User: How does a nanobody grip a site made largely of loops, where acidic side chains and exposed backbone lie among basic and nonpolar groups? The target is a CENP-V/GFA domain-containing protein from Gammaproteobacteria.

Target sequence: MTIACTCPCGHTTIAFSGEPVLRVHCHCRICQKVYDADYADFVMLSARQIARPQASDIRYAKHRPPPAVRRGTCPNCEHPVVAWMPLAPFLGLAFVPTANLPAGVKLPEPALHSFYHRRVKHVQDDVPKVAGYWASQWAVVRRFFTAWWLRGSRRG

Starting nanobody: QVQLQESGGGLVQAGGSLRLSCAASGTIEYPRFMGWYRQAPGKQREWVAGINSNGNTHYADFVKGRFTISRDNAKNTVFLQMNSLKPEDTAVYYCNRIFRSYDRGYEPWGKGTQVTVSS

Co-folded model of the target and the binder:
């Protein structure tokens, strides 16, 4: 089962198999700039769930500080389409904007607001809010693998 | 929540021009990435053009060279100048925030503005 995620202009499509593992609202400054928004709304997946995209269909950032996340945008409309965070050799996470998901896909509720100390403004909701760089990174990674483990343990 | 009002549609002959307006009311989020979409009867809504908070513009291939998106941040208004109109441009035109920073479907669509191009 494959879900196709398309940028607003239709040029770039990213496909993944299975279901999203986690949904996050990220308030970090890079996400604010890339998503052109108060915060980024994206789903997280194992990198292995992403079908290999055509290299010419994605423009990756080459001039960012040495962060763990490599961010890809559509070369035509500049919208984000995918981002990658390698954790170890052959092990990585992927991020896909929720706005790019097709109609009818059921999204999980956001698990947390990460990097909340960088927020543009307060968000009034019941979603946990995590401030601090290391606390945010830990909270996101822990929640991702907890969700991933629970799905894997059902099947063994 | 942003409330969006489209206007400026109408009936024109092929080759003619129209200028659509999209006024926003409500909170400070209007200057974010905005876009124009259109929907012809029986077809899916499709993206036409976008403009981000930095003023960078992007266009669908079927309108490049004919349409120009712009914004006036002082008036919280986004415009779509449509030149060299063709009968296939006939549709209801909507403005909306590009759904990058909110849940998909979180920003409701307005009523739109009808553009009809006669041959």
């Amino acid at each position: 089962m494959t879900i196709a995620c398309t940028c607003p202009c239709g040029h770039t499509t990213i496909a993944f198999s299975g279901e999203p593992v986690l949904r996050v609202h990220c308030h970090c400054r890079i996400c604010q700039k890339v998503y052109d928004a108060d915060y980024a709304d994206f789903v997280m997946l194992s990198a292995r769930q992403i079908a290999r995209p055509q290299a010419s269909d994605i423009r990756y950032a080459k001039h960012r500080p040495p962060p763990a996340v490599r961010r890809g945008t559509c070369p035509n409309c500049e919208h984000p389409v995918v981002a990658w965070m390698p954790l170890a050799p052959f092990l990585g996470l992927a991020f896909v904007p929720t706005a790019n998901l097709p109609a009818g896909v059921k999204l999980p509720e956001p698990a947390l607001h990460s990097f909340y100390h960088r927020r543009v403004k307060h968000v009034q909701d019941d979603v946990p809010k995590v401030a601090g760089y290391w606390a945010s990174q830990w909270a996101v990674v822990r929640r991702f693998f907890t969700a991933w483990w629970l799905r894997g343990s059902r099947r063994g | 929540q942003v409330q969006l009002q489209e206007s400026g549609g109408g009936l024109v002959q092929a080759g003619g021009s129209l200028r659509l307006s999209c006024a926003a009311s409500g909170t400070i989020e209007y200057p974010r990435f905005m876009g124009w979409y259109r929907q012809a009867p029986g077809k899916q809504r499709e993206w036409v053009a976008g403009i981000n908070s930095n003023g960078n513009t992007h266009y669908a291939d079927f309108v490049k060279g004919r349409f120009t998106i712009s914004r006036d941040n002082a008036k919280n208004t986004v415009f779509l100048q449509m030149n060299s109109l063709k009968p296939e441009d006939t549709a209801v035109y909507y403005c909306n925030r590009i759904f990058r920073s909110y849940d998909r479907g979180y920003e409701p669509w307005g009523k739109g503005t009808q553009v009809t191009v006669s041959s």

Reply: It has to replace the water around those polar groups with suitable partners. At the start, binder Arg32 pairs with target Asp38, binder Phe33 and Ser53 hydrogen-bond to target Asp36, and framework Trp47 rests on target Pro8 and Cys9. All structures and binding outcomes here are predicted, not measured. Numbering runs sequentially along each chain, without an antibody scheme.

User: Call the best design so far the template. Its CDR3 residue Ser101 grazes target Asp41. What does Ser101→Gln do?

Reply: Predicted affinity is lower, so serine stays. The mutant cannot be placed reliably on the target, leaving no contacts to explain why.

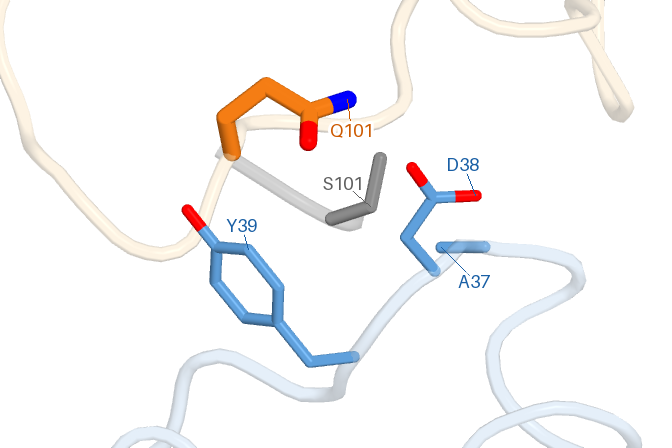
Ser101→Gln, with the old side chain gray, the new one orange, and target Ala37, Asp38 and Tyr39 blue. In every panel, a dashed line is a polar contact in that particular model; only those that persist from model to model count as bonds in the text.

User: Arg104 in CDR3 hydrogen-bonds to the backbone of target Thr98, Leu101 and Pro102. What about Arg104→Asn?

Reply: Computed binding is about the same, and the template stands. Asparagine finds no lasting partner, which suggests the arginine's bonds add little overall.

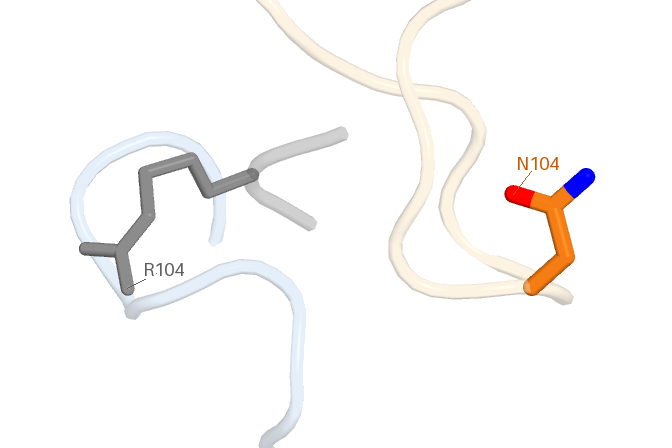
Arg104→Asn, with no target residue near enough to draw.

User: In CDR2, Asn52 brushes target Asp36 and Glu78. How does Asn52→Arg fare?

Reply: It outperforms the template in silico and replaces it. The binder shifts, with arginine lying against target Asp36 and hydrogen-bonding to the Glu78 backbone. A long, positive side chain probably suits the space between these acidic loops.

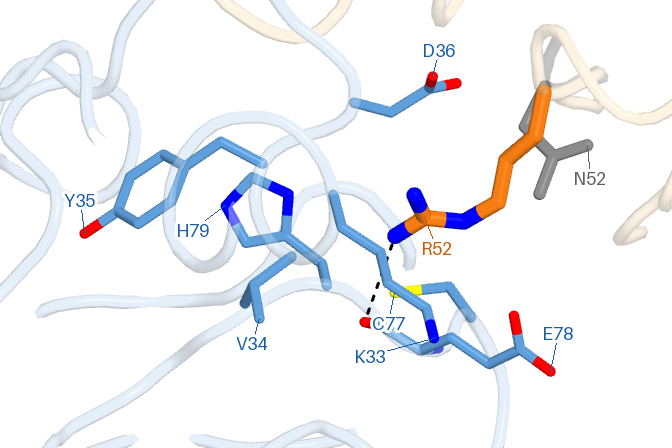
Asn52→Arg among target Lys33, Val34, Asp36, Glu78 and His79.

User: Tyr30 in CDR1 has no stable contact, and binder Arg104 now only skims target Glu109. What if Tyr30→Ser and Arg104→Asn come together?

Reply: Computed binding goes up, and both edits are kept. Ser30 lightly touches target Asp38, while Asn104 holds nothing. These contacts do not explain the gain, and because Arg104→Asn was neutral on a different template, serine cannot safely take the credit.

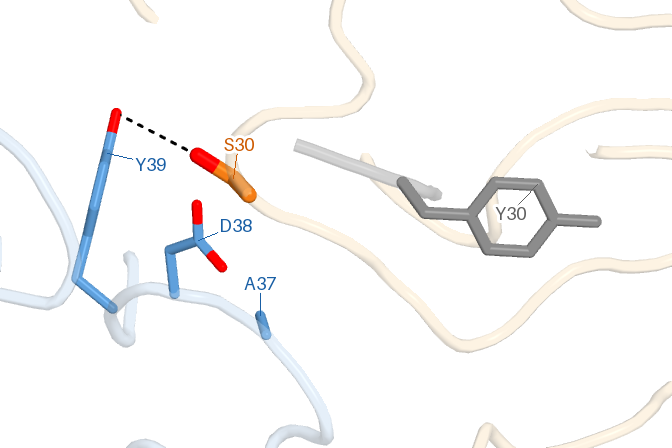
Tyr30→Ser beside target Ala37, Asp38 and Tyr39.

User: With Ser30 just reaching target Asp38, what follows from Ser30→Asp?

Reply: This mutant underperforms in silico, so Ser30 remains. The new carboxylate sits against target Asp38, and repulsion likely outweighs a hydrogen bond gained between binder Arg32 and the target Ala37 backbone.

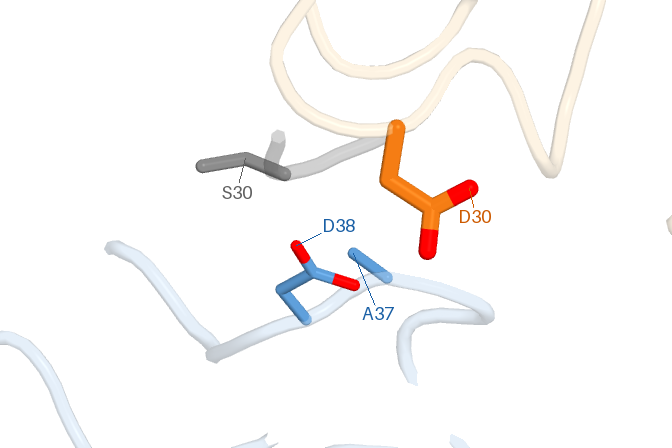
Ser30→Asp near target Ala37 and Asp38.

User: Binder Arg52 now bonds to the backbone of target Lys33 and Val34 and forms a salt bridge with Glu78. And Arg52→Ser?

Reply: Predicted affinity is far lower, and arginine stays. No dependable binding arrangement emerges, plausibly because serine has neither the reach nor the charge to link those partners.

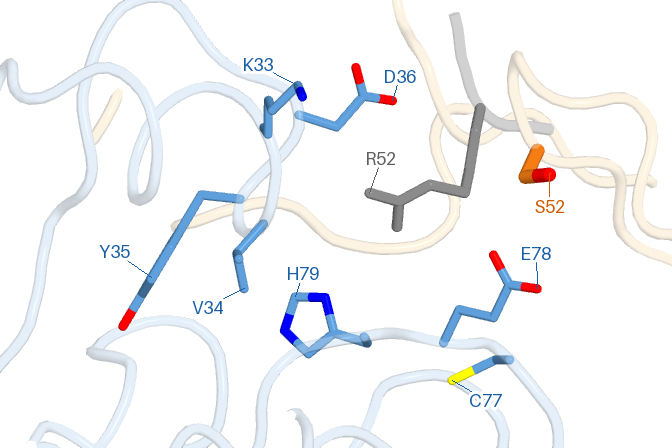
Arg52→Ser with target Lys33, Val34, Asp36 and Glu78.

User: Arg32 in CDR1 lies on target Asp36 and Ala37 and pairs with Asp38. Arg100 in CDR3 grazes target Asp41 and Ala99. What about Arg32→Asn with Arg100→Gly?

Reply: Computed binding goes down, and neither is kept. Asn32 only brushes target Asp36 and Asp38, and Gly100 has no steady partner, though binder Phe33 and Phe99 gain contacts. The lost salt bridge may matter, but the two effects cannot be separated.

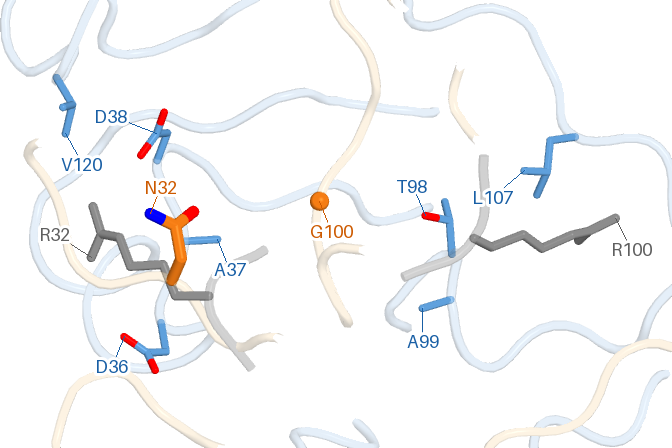
Arg32→Asn and Arg100→Gly with target Asp36, Ala37, Asp38 and Ala99.

User: Asp103 in CDR3 sits near another negative charge, target Asp125. What does Asp103→Lys do?

Reply: Predicted affinity is higher, making this the template. Lysine has no fixed partner in this structure, so relief of repulsion is a reasonable explanation. Elsewhere, binder Ser30 and Tyr106 gain contacts, while Phe33 and Ile98 lose some packing.

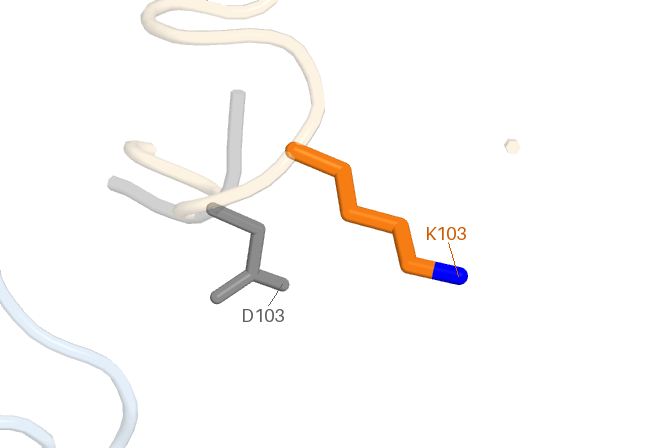
Asp103→Lys, with no target residue within drawing distance.

User: Its neighbour Tyr102 lightly touches target Arg23 and Glu109. How about Tyr102→Ile?

Reply: The mutant underperforms in silico, and tyrosine stays. Isoleucine skims target Arg23 and Asp41, while CDR1 contacts move from Ser30 and Arg32 toward Phe33. None of this gives a clear cause.

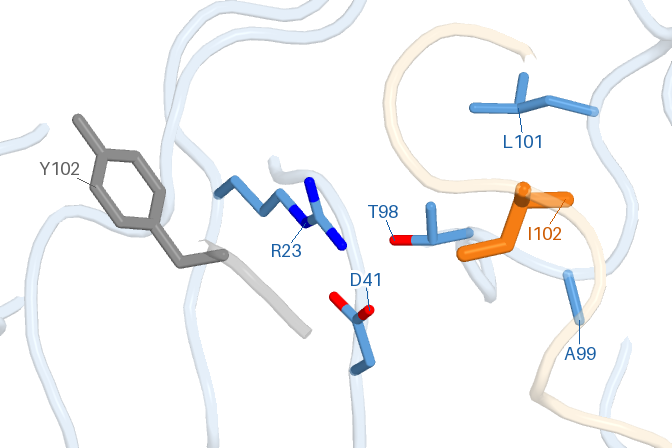
Tyr102→Ile near target Arg23, Asp41 and Thr98.

User: Tyr106 in CDR3 bonds to the target Leu101 backbone and rests on target Ala103. What happens with Tyr106→Arg?

Reply: Computed binding goes up, and the edit joins the template. Arginine hydrogen-bonds to the target Thr98 backbone, and the binder repositions. Its Phe33 gains backbone bonds and packing with target Asp36, as Ser30 and Arg32 give up contacts. A flexible hydrogen-bond donor suits exposed backbone, though the benefit may come from the wider rearrangement.

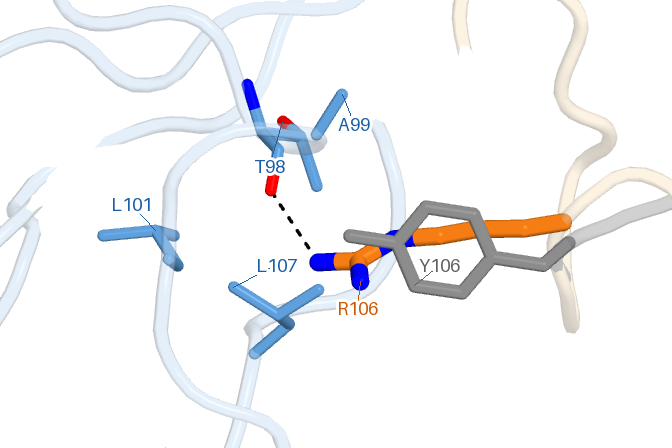
Tyr106→Arg with target Thr98, Ala99, Leu101 and Leu107.

User: Pro31 in CDR1 makes only glancing contact with target Asp36. What about Pro31→Arg?

Reply: Predicted affinity is much lower, so proline remains. Arginine touches that aspartate just as faintly, while binder Phe33 and Arg52 lose contacts with target His79, and binder Phe99 leaves target Pro8. Proline's rigid ring may hold CDR1 in a useful shape.

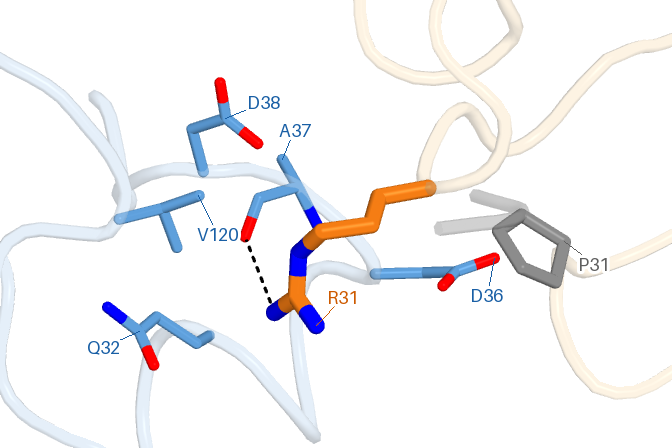
Pro31→Arg near target Gln32, Asp36 and Asp38.

User: Binder Arg32 pairs with target Asp38, and binder Arg52 links target Lys33, Val34, Glu78 and His79. How do Arg32→Lys and Arg52→Lys fare together?

Reply: They underperform by a wide margin in silico, and both arginines stay. Lys32 lies on target Asp36 without the Asp38 salt bridge. Lys52 still pairs with target Glu78 and bonds to its backbone, but loses the other links. Charge alone seems insufficient, although this mutant cannot show which position matters more.

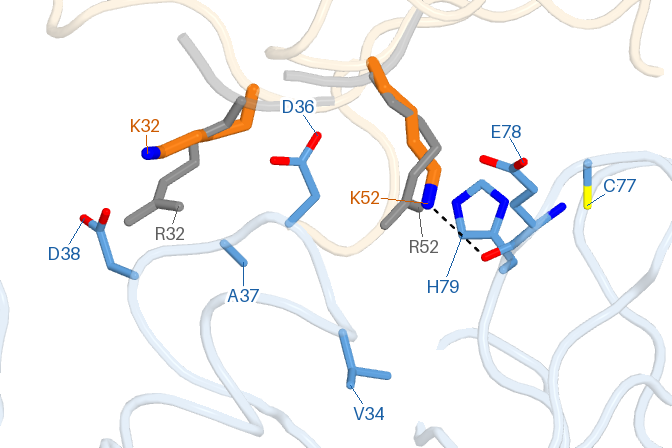
Arg32→Lys and Arg52→Lys with target Asp36, Asp38, Glu78 and His79.

User: Binder Lys103 now pairs with target Asp126, lies along Pro110 and Val127, and bonds through its backbone to Arg23. Binder Pro31 still grazes target Asp36. What of Pro31→Arg with Lys103→Tyr?

Reply: Computed binding goes down sharply, leaving the template unchanged. Arg31 meets target Gln32, and Tyr103 keeps the nonpolar packing but loses the polar links. Pro31→Arg alone already causes a large drop, so tyrosine's share is unknown.

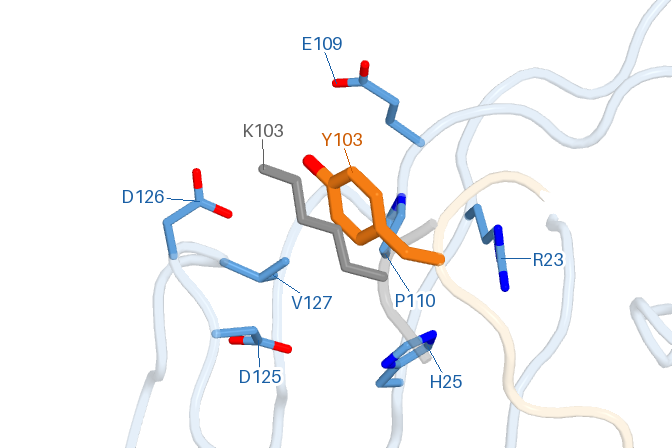
Lys103→Tyr among target Arg23, Pro110, Asp126 and Val127.

User: What does Arg32→Phe do, given that this arginine covers target Asp36 and Ala37 and pairs with Asp38?

Reply: Predicted affinity is far lower, and Arg32 is retained. The mutant's placement is too uncertain to read contacts from, but an uncharged ring is probably a poor partner for this acidic loop.

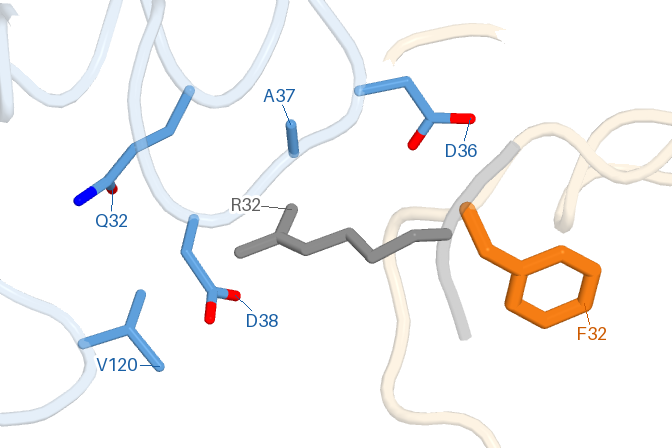
Arg32→Phe beside target Asp36, Ala37 and Asp38.

User: In CDR3, Ile98 rests on target Pro8, and binder Arg106 bonds to the target Thr98 backbone. And Ile98→Thr with Arg106→Tyr?

Reply: The pair underperforms in silico and is dropped. Binder Thr98 still meets target Pro8, while Tyr106 bonds to the backbone of target Leu101 and Ala103. The binder shifts, losing the backbone pairing of its Phe33 with target Asp36. Undoing the earlier gain at position 106 could explain this, though threonine may contribute.

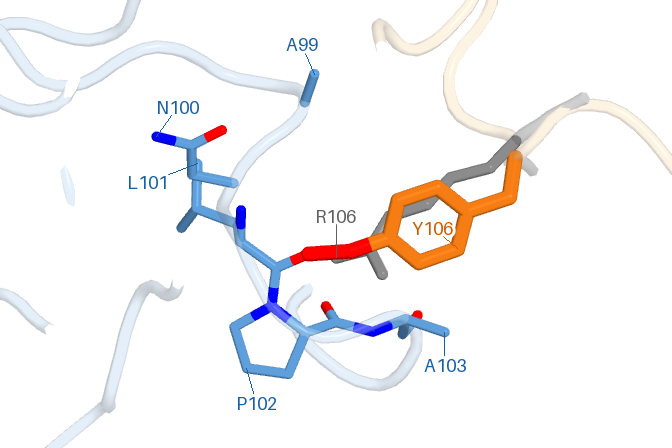
Arg106→Tyr with target Leu101, Pro102 and Ala103.

User: What about Arg52→Lys alone, where arginine ties the target's Lys33 and Val34 backbone to Glu78 and His79?

Reply: Computed binding goes down steeply, so Arg52 stays. Lysine merely brushes target Asp36 and Glu78, and binder Phe33 loses its bonds to that aspartate. Since the charge is unchanged, the likely difference is arginine's flat guanidinium group, which donates hydrogen bonds across a wider span.

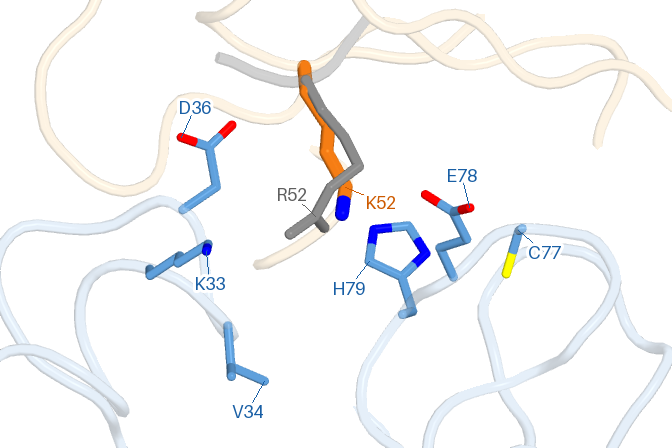
Arg52→Lys among target Lys33, Val34, Asp36 and Glu78.

User: Binder Arg100 sits near the like-charged target Lys121, and binder Lys103 engages target Arg23, Pro110, Asp126 and Val127. What comes of Arg100→Gly with Lys103→Tyr?

Reply: Predicted affinity is much lower, and neither edit carries forward. Neither new residue holds the target, and binder Arg52 loses bonds to target Lys33 and His79. The missing salt bridge, a loop loosened by glycine, or both may outweigh any relief of repulsion.

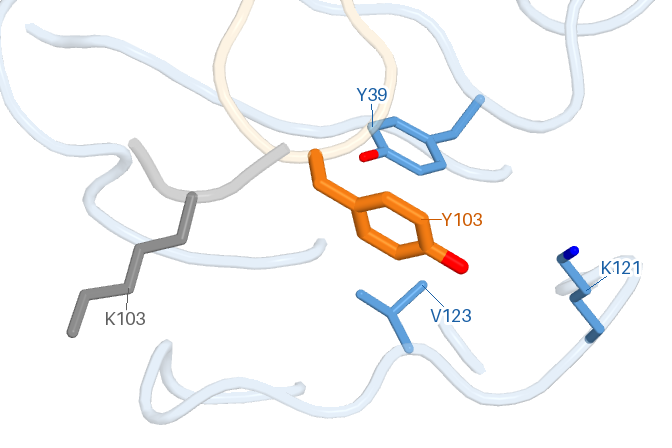
Lys103→Tyr with target Tyr39, Lys121 and Val123.

User: His58 in CDR2 bonds to the target Asn76 backbone and lies against Cys77 and Glu78. How does His58→Thr do?

Reply: It underperforms heavily in silico, so histidine remains. Threonine keeps the packing but not the hydrogen bond, the binder moves, and its Arg52 loses the salt bridge to target Glu78. Histidine may help align CDR2 with this loop.

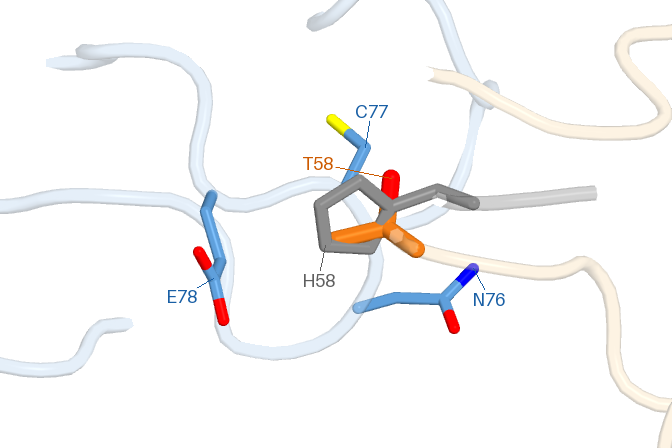
His58→Thr beside target Asn76, Cys77 and Glu78.

User: Which design is best overall, and what does this target want?

Reply: The best carries Tyr30→Ser, Asn52→Arg, Asp103→Lys, Arg104→Asn and Tyr106→Arg. Its predicted affinity is far higher than the starting nanobody's, and its interface is modelled with confidence.

Final sequence: QVQLQESGGGLVQAGGSLRLSCAASGTIESPRFMGWYRQAPGKQREWVAGIRSNGNTHYADFVKGRFTISRDNAKNTVFLQMNSLKPEDTAVYYCNRIFRSYKNGREPWGKGTQVTVSS

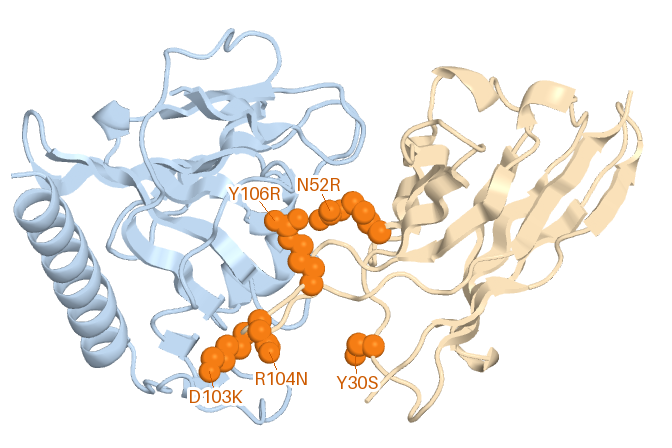
The final complex, with the target pale blue, the binder pale orange and the changed side chains as orange spheres.

The predictions favor arginines facing the target's acidic loops. Binder Arg52 spans the target's Lys33 and Val34 backbone, Asp36, Glu78 and His79, while binder Arg32 pairs with target Asp38. They also favor histidine at binder position 58 and, despite its faint contact, proline at 31. Binder Phe33, Trp47 and Phe99 supply aromatic packing around target Pro8, Cys9 and His79, though no edit tests them.

In CDR3, the preferred residues are a small serine at 101, which ends up bonded to target Asp41, tyrosine at 102, lysine at 103 near target Asp126, and arginine at 106 against target backbone. The predictions argue against acidic residues at binder positions 30 and 103, phenylalanine at 32, and treating lysine as a substitute for Arg52. Added positive charge appears to help only where its position and shape fit the site.